# Substitutions in a minibinder for the FDX-ACB domain

The target is the FDX-ACB domain of the phenylalanine--tRNA ligase beta subunit from *Desulfotalea psychrophila*.

Target sequence: PVYPAVKRDIALVVPASISAGELLATVRSSRDKLMEYAEIFDVFEGGKIQKGYKSVAVSITYRSQTKTLTEKNVEKSHSKIVSLLTDRFGGSFR

Starting minibinder: MNLRELIRAILEKFPKADILVEYGDFLTLIIKTDGTEEDLEDFRGEVEHRADERFSIRFFDSDGNELMRFVLRPRNR

The predicted pose of the binder on its target:
């Protein structure tokens, strides 16, 4: 049987020098057991974003092969990925 | 094909690319990549005629030289 997916979107504000592709590769390298898919759906700068920085919007899809995920399950995995990105790239979240 | 699908297509073809979306009267994607001219031509062919809205596409190398530019247009525009 197929269990429902849970999607979470984040916007990470990082230095403009950080490659969108390398950021996505870092998310995928986490090897989190619940993460089924991750993609970038926007990258922009200017406006309210500090000069020298850009916002990278990432969508992460979580799914278990054995059960329907609870909010707590997803938050545990998601918090780890968010920490990985913050630790690696020094950004902040919106 | 919308913005999300276009970014997906770019990163599938150019996994290390850097992408910037500039917002204006239409969306411009500024893409820095180490892809070859052949890869860029293949990409253009793959996305030509698939856009849901107008996109301006500009590819640059790591030194900042523009490698290619083109416009994707929706069929009814």
């Amino acid at each position: 049987p197929v269990y429902p997916a849970v999607k979470r979107d984040i916007a990470l504000v990082v230095p403009a020098s950080i490659s969108a592709g390398e950021l996505l590769a870092t998310v995928r390298s986490s090897r989190d057991k619940l993460m089924e898919y991750a993609e970038i759906f926007d990258v922009f700068e200017g406006g309210k974003i500090q000069k020298g920085y850009k916002s990278v919007a990432v969508s992460i899809t979580y799914r278990s092969q054995t059960k329907t995920l609870t909010e707590k399950n997803v938050e545990k995995s998601h918090s780890k990925i968010v920490s990985l990105l913050t630790d690696r790239f020094g950004g902040s979240f919106r | 094909m919308n913005l999300r699908e276009l970014i997906r297509a770019i990163l599938e073809k150019f996994p290390k690319a850097d992408i910037l979306v500039e917002y204006g009267d239409f969306l411009t994607l500024i893409i820095k990549t180490d892809g070859t001219e052949e890869d860029l031509e293949d990409f253009r062919g793959e996305v030509e005629h698939r856009a849901d809205e107008r996109f301006s596409i500009r590819f640059f190398d790591s030194d900042g030289n523009e490698l290619m530019r083109f416009v994707l247009r929706p069929r009814n525009r």

Every structure and binding effect described here is predicted by computation rather than measured.

## Val21Leu

What does a slightly larger side chain do in the binder's first strand? Val21Leu brings a large predicted loss against the starting design, which remains the baseline. Valine packs against the target's Val43 and pairs with its backbone, while leucine keeps only the backbone hydrogen bond. Contacts with the target's Ser19, Tyr37 and Ile40 also drop away, suggesting that the binder sits less snugly.

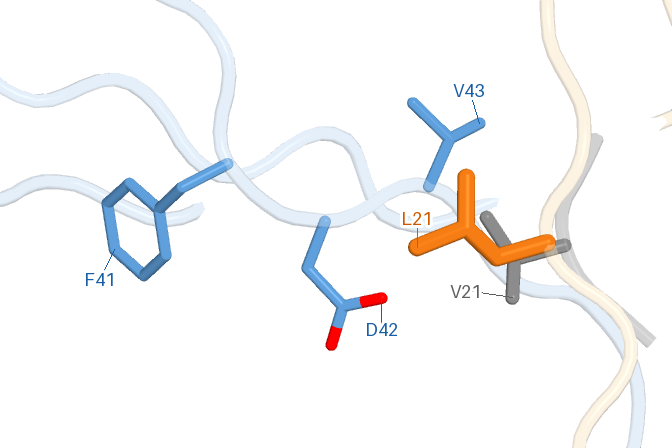
Val21Leu near the target's Phe41, Asp42 and Val43, with the old side chain gray, the new one orange and target residues blue. Here and below, any dashes link polar atoms that lie close in one sampled model; the discussion ignores those that don't recur across predictions.

## Lys16Met and Glu22Lys

How do a loop substitution and a charge reversal in the first strand fare together? Lys16Met with Glu22Lys gives a predicted gain and becomes the baseline. Where the binder's Lys16 made a backbone hydrogen bond to the target's Ser19, Met16 rests against the target's Glu22. The binder's own Glu22 had no steady partner, but Lys22 forms a salt bridge with the target's Glu45. Meanwhile, binder Ala17 loses its backbone bond to Ser19. Either the packing or the complementary charge could account for the gain.

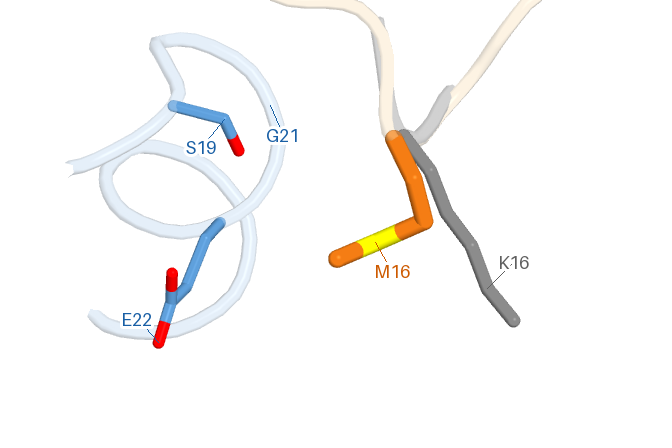
Lys16Met beside the target's Ser19, Gly21 and Glu22.

## Leu3Gln

Does a polar residue suit the start of the binder's first helix? Leu3Gln is predicted to be advantageous and is carried forward. Leucine only grazes the target's Phe41 and Asp42, whereas glutamine hydrogen-bonds to Asp42 and to the backbone of Phe41. Its amide can both donate and accept hydrogen bonds, which probably suits this polar spot.

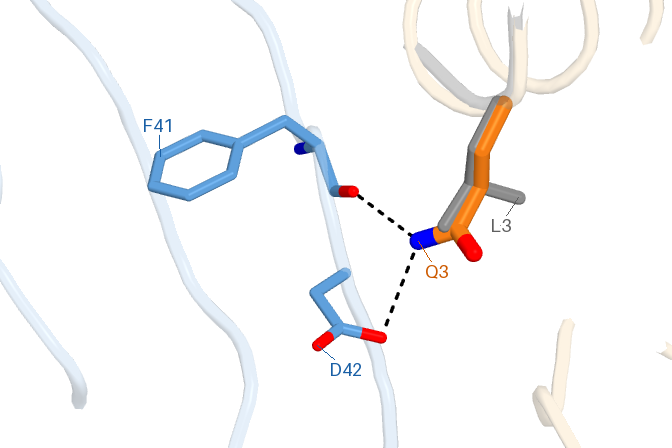
Leu3Gln with the target's Phe41 and Asp42.

## Ala17Leu

What happens with more bulk in the binder's loop? Ala17Leu is predicted to be severely damaging and is dropped. Alanine's backbone bonds to that of the target's Gly21, while leucine's bonds to Ser19 instead. The binder also loses Met16's backbone bond to Ser19 and Lys22's salt bridge to the target's Glu45. The larger residue may shift the loop.

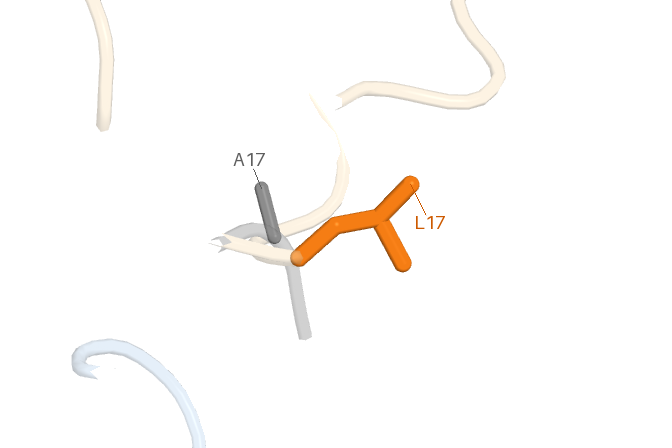
Ala17Leu, with no target residue near enough to be drawn.

## Gln3Asn

Can a shorter amide serve at binder position 3? Gln3Asn gives a predicted loss, so glutamine stays. The hydrogen bonds to the target's Asp42 and Phe41 backbone give way to a faint contact with Phe41. Asparagine has similar chemistry but is one carbon shorter, making reach the likely problem.

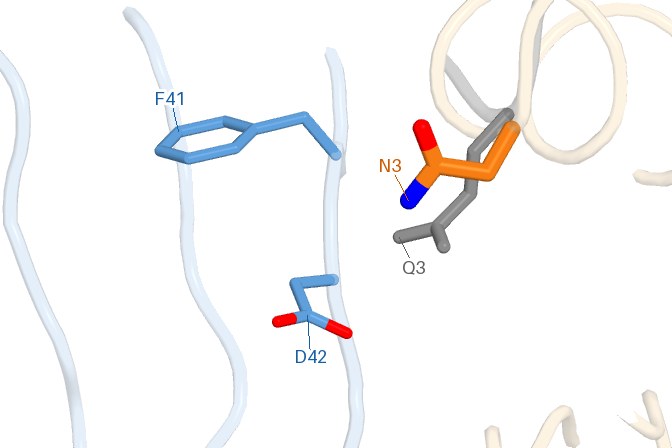
Gln3Asn next to the target's Phe41 and Asp42.

## Leu20His

How does histidine fare in the binder's first strand? The predicted loss from Leu20His is large, and the baseline stands. Leucine lies against the target's Val43, Phe44 and Glu45, but the variant cannot be placed reliably on the target. A polar ring may be a poor match for this partly hydrophobic surface.

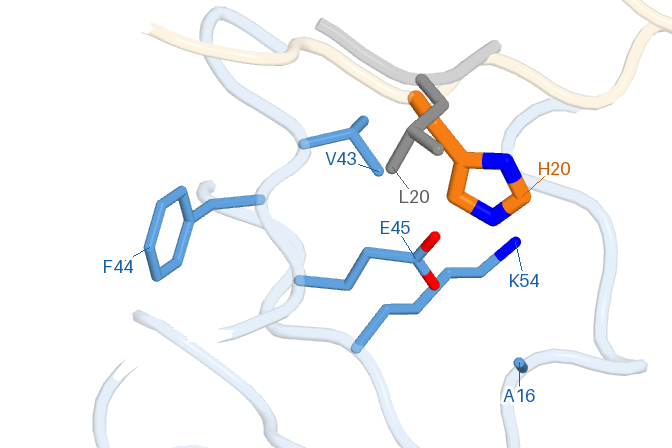
Leu20His with the target's Val43, Phe44, Glu45 and Lys54.

## Asp18Met

What if the binder trades an acid for a flexible hydrophobic side chain? Asp18Met is predicted to be highly damaging and is not kept. Aspartate packs against the target's Ser19, hydrogen-bonds to the backbone of Ala20 and forms a salt bridge with Lys54. The variant docks differently, with methionine against the target's Ile10, Val82, Thr86 and Phe93. The carboxylate plausibly helps hold the original orientation.

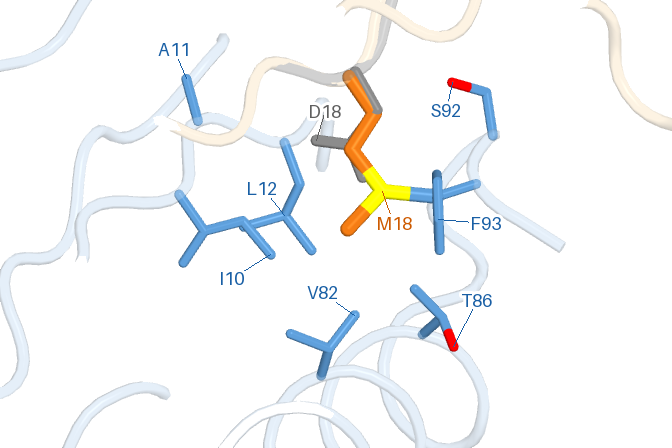
Asp18Met near the target's Ile10, Val82, Thr86 and Phe93, with the old binder overlaid on the new pose.

## Ile7Tyr

Does an aromatic ring suit position 7 of the binder's first helix? Ile7Tyr produces a large predicted loss, leaving isoleucine in place. Isoleucine nestles against the target's Ile40 and Phe41, while the variant has no dependable binding arrangement. Tyrosine may be too bulky here, though no modelled contacts confirm that.

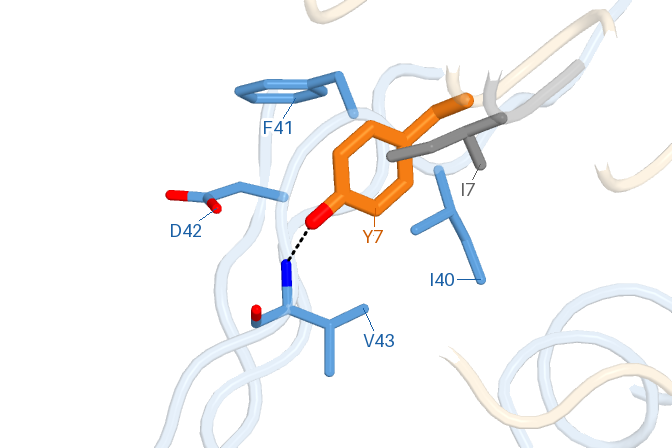
Ile7Tyr alongside the target's Ile40, Phe41, Asp42 and Val43.

## Leu20Ala

How about a small nonpolar residue at binder position 20? Leu20Ala is predicted to be strongly damaging and is set aside. Leucine covers the target's Val43, Phe44 and Glu45, but alanine only brushes Val43 and Glu45. Binder Tyr23 picks up contact with Phe44, while Met16 loses its backbone bond to the target's Ser19. Together with the histidine result, this suggests a need for both bulk and hydrophobicity.

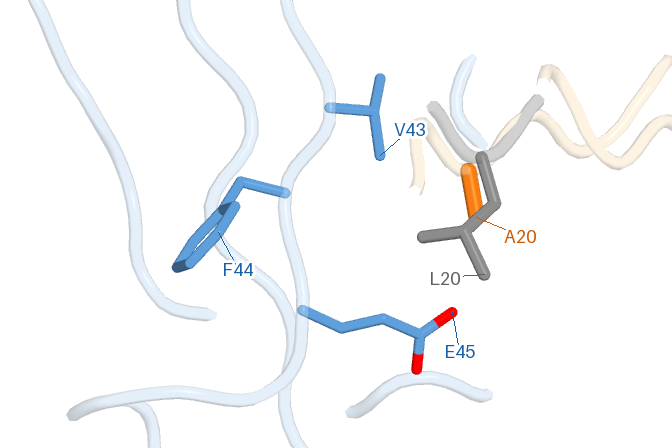
Leu20Ala by the target's Val43, Phe44 and Glu45.

## Leu11Val and Ala17Asn

What comes of pairing a smaller helix residue with a polar loop residue? Leu11Val with Ala17Asn brings a steep predicted loss, and neither is kept. Binder position 11 goes from packing against the target's Ile40 to skimming Leu24. Position 17 gives up its backbone bond to the target's Gly21 for light contact with Ala20 and Gly21, and binder Met16 loses its bond to the target's Ser19. Either substitution could be responsible.

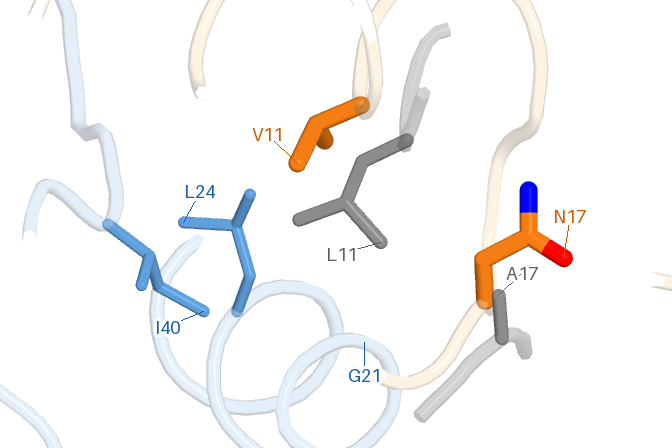
Leu11Val and Ala17Asn with the target's Gly21, Leu24 and Ile40.

## Asp18Phe

Can an aromatic residue take the place of the binder's Asp18? Asp18Phe leads to a large predicted loss, so the baseline is unchanged. Aspartate engages the target's Ser19, Ala20 and Lys54, whereas the variant finds no convincing placement. Like methionine, phenylalanine offers no negative charge for Lys54, a likely part of the explanation.

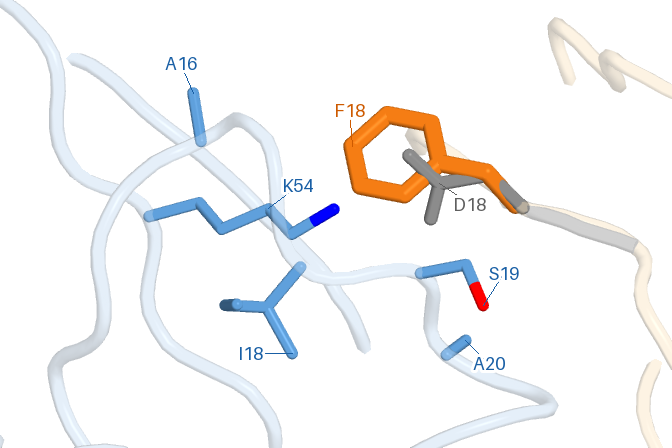
Asp18Phe near the target's Ser19, Ala20 and Lys54, with the variant overlaid on the earlier design's pose.

## Gln3Tyr and Arg4Lys

What happens when neighbors in the binder's first helix change together? Gln3Tyr with Arg4Lys is predicted to be very damaging, and the pair is dropped. In the baseline, Gln3 bonds to the target's Phe41 backbone and Asp42, while Arg4 lies against the target's Glu39 and Phe41 and forms a salt bridge with Glu39. The variant's docking is uncertain, so contacts cannot tell which substitution matters more.

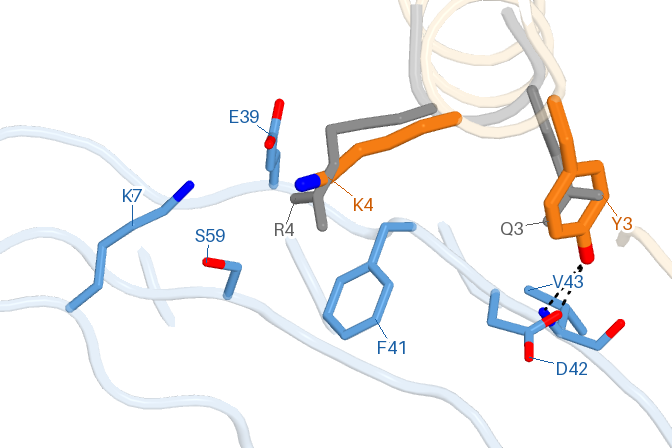
Gln3Tyr and Arg4Lys near the target's Lys7, Glu39, Phe41 and Asp42.

## Val71Glu

Does a negative charge in the binder's fourth strand matter? Val71Glu is predicted to be tolerated, with essentially no change, and the baseline keeps valine. Neither residue makes lasting contact with the target, which probably explains the neutral result.

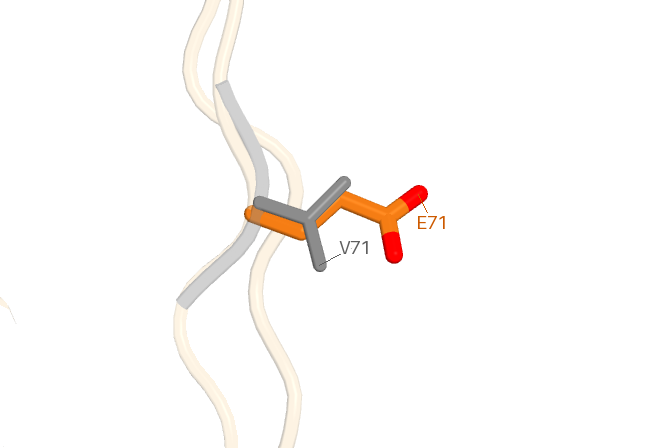
Val71Glu, with no target residue close enough to show.

## Asp18Thr and Val21Leu

How does the binder's first strand respond to a double substitution? Asp18Thr with Val21Leu gives a large predicted loss and is not carried forward. Asp18's bonds to the target's Ala20 and Lys54 vanish, as does Val21's backbone pairing with the target's Val43. In a different orientation, Thr18 grazes the target's Ala11, Leu12 and Phe93, and Leu21 meets the target's Asp9. Val21Leu was already damaging alone in the predictions, so threonine's share is unclear.

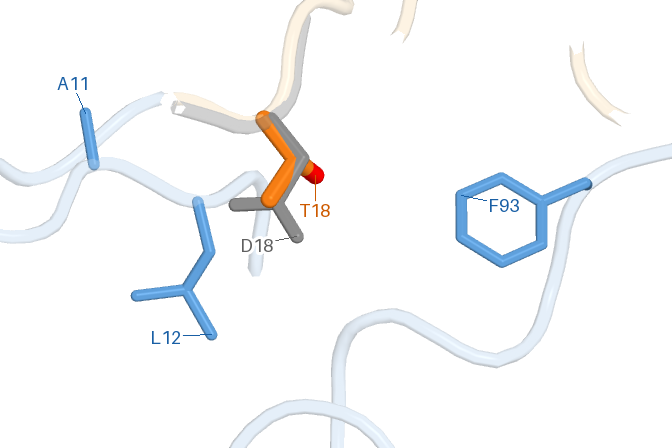
Asp18Thr near the target's Ala11, Leu12 and Phe93, with the old binder overlaid on the new pose.

## Leu11Phe

What does an aromatic ring do at binder position 11? Leu11Phe yields a predicted gain and joins the baseline. Leucine packs against the target's Ile40, and phenylalanine extends that contact to Ala20, Gly21 and Leu24. The ring appears to cover this hydrophobic patch more fully. The gain comes even though the binder's Arg4 now sits near the target's Lys7, another positive charge.

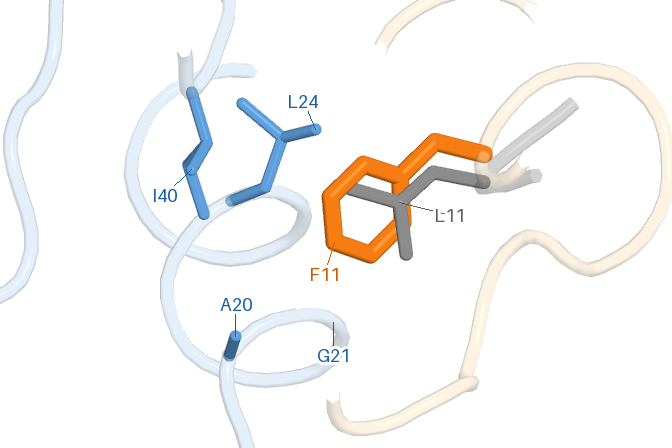
Leu11Phe with the target's Ala20, Gly21, Leu24 and Ile40.

## Val21Ser

Does a small polar residue suit binder position 21? Val21Ser is predicted to be severely damaging, so valine remains. Backbone pairing with the target's Val43 is replaced by a hydrogen bond to Glu45. Binder Leu20 stops packing against the target's Val43 and Phe44, as does Arg4 against the target's Glu39. Since leucine also fares poorly here, valine's compact, strand-favoring shape may be what matters.

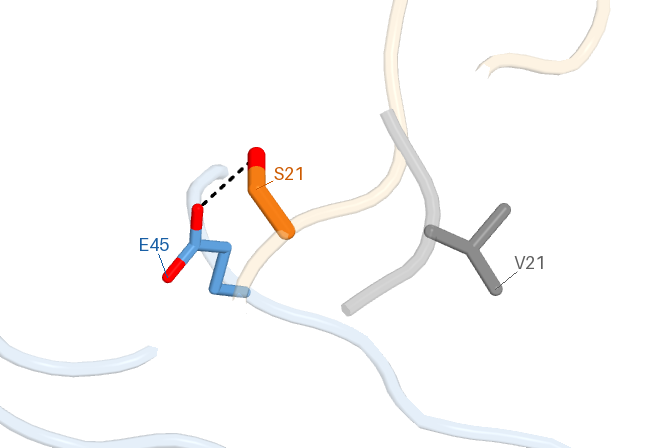
Val21Ser beside the target's Glu45, with the old binder overlaid on the new pose.

## Ile19Val

What does trimming a carbon from binder position 19 do? Ile19Val is predicted to be tolerated, with no clear gain or loss, and isoleucine is retained. Packing against the target's Val43 fades to light contact with Ala20 and Val43, and binder Arg4 is no longer close to the target's Lys7. These effects may be minor or may cancel.

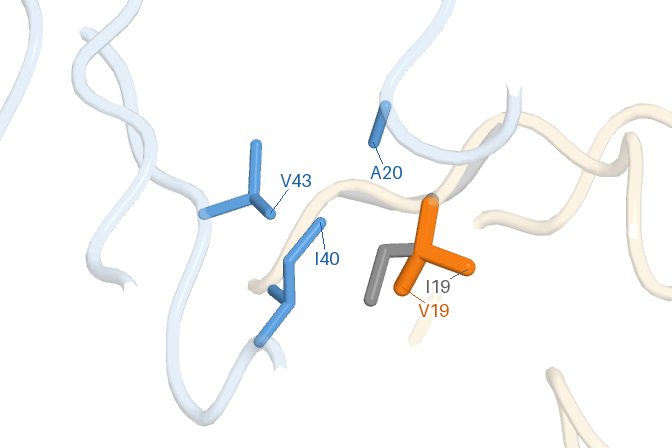
Ile19Val near the target's Ala20, Ile40 and Val43.

## The resulting design

The best design carries Leu3Gln, Leu11Phe, Lys16Met and Glu22Lys. It shows a large predicted gain over the start, and its interface is modelled with confidence.

Final sequence: MNQRELIRAIFEKFPMADILVKYGDFLTLIIKTDGTEEDLEDFRGEVEHRADERFSIRFFDSDGNELMRFVLRPRNR

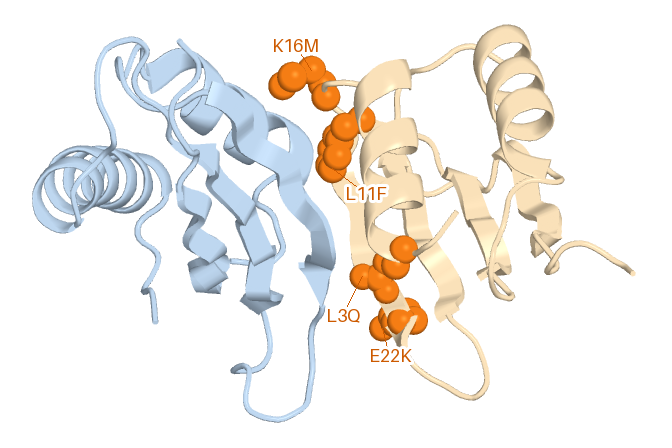
The final complex, with the target pale blue, the binder pale orange and side chains that differ from the start as orange spheres.

## What this target wants from a binder

The predictions favor a binder that holds the target's Glu39 to Glu45 stretch with a helix and a strand, while a loop meets the target's Ser19 to Glu22.

In the binder's helix, they favor a long amide at position 3 to reach the target's Phe41 backbone and Asp42, an aliphatic Ile7, and a broad hydrophobic Phe11 for the patch around the target's Leu24 and Ile40. Binder Arg4 and Arg8 pair with the target's Glu39, though neither is tested alone.

In the binder's loop and strand, they favor a small Ala17, an acidic Asp18 facing the target's Lys54, a bulky hydrophobic Leu20, and Val21 for backbone pairing with the target's Val43. Binder Met16 and Lys22 are favored as a pair, adding packing against the target's Glu22 and a positive charge opposite its Glu45.

The predictions argue against hydrophobic replacements for the binder's Asp18, smaller or polar residues for Leu20, leucine or serine for Val21, tyrosine for Ile7, extra bulk at Ala17 and a shorter amide at position 3.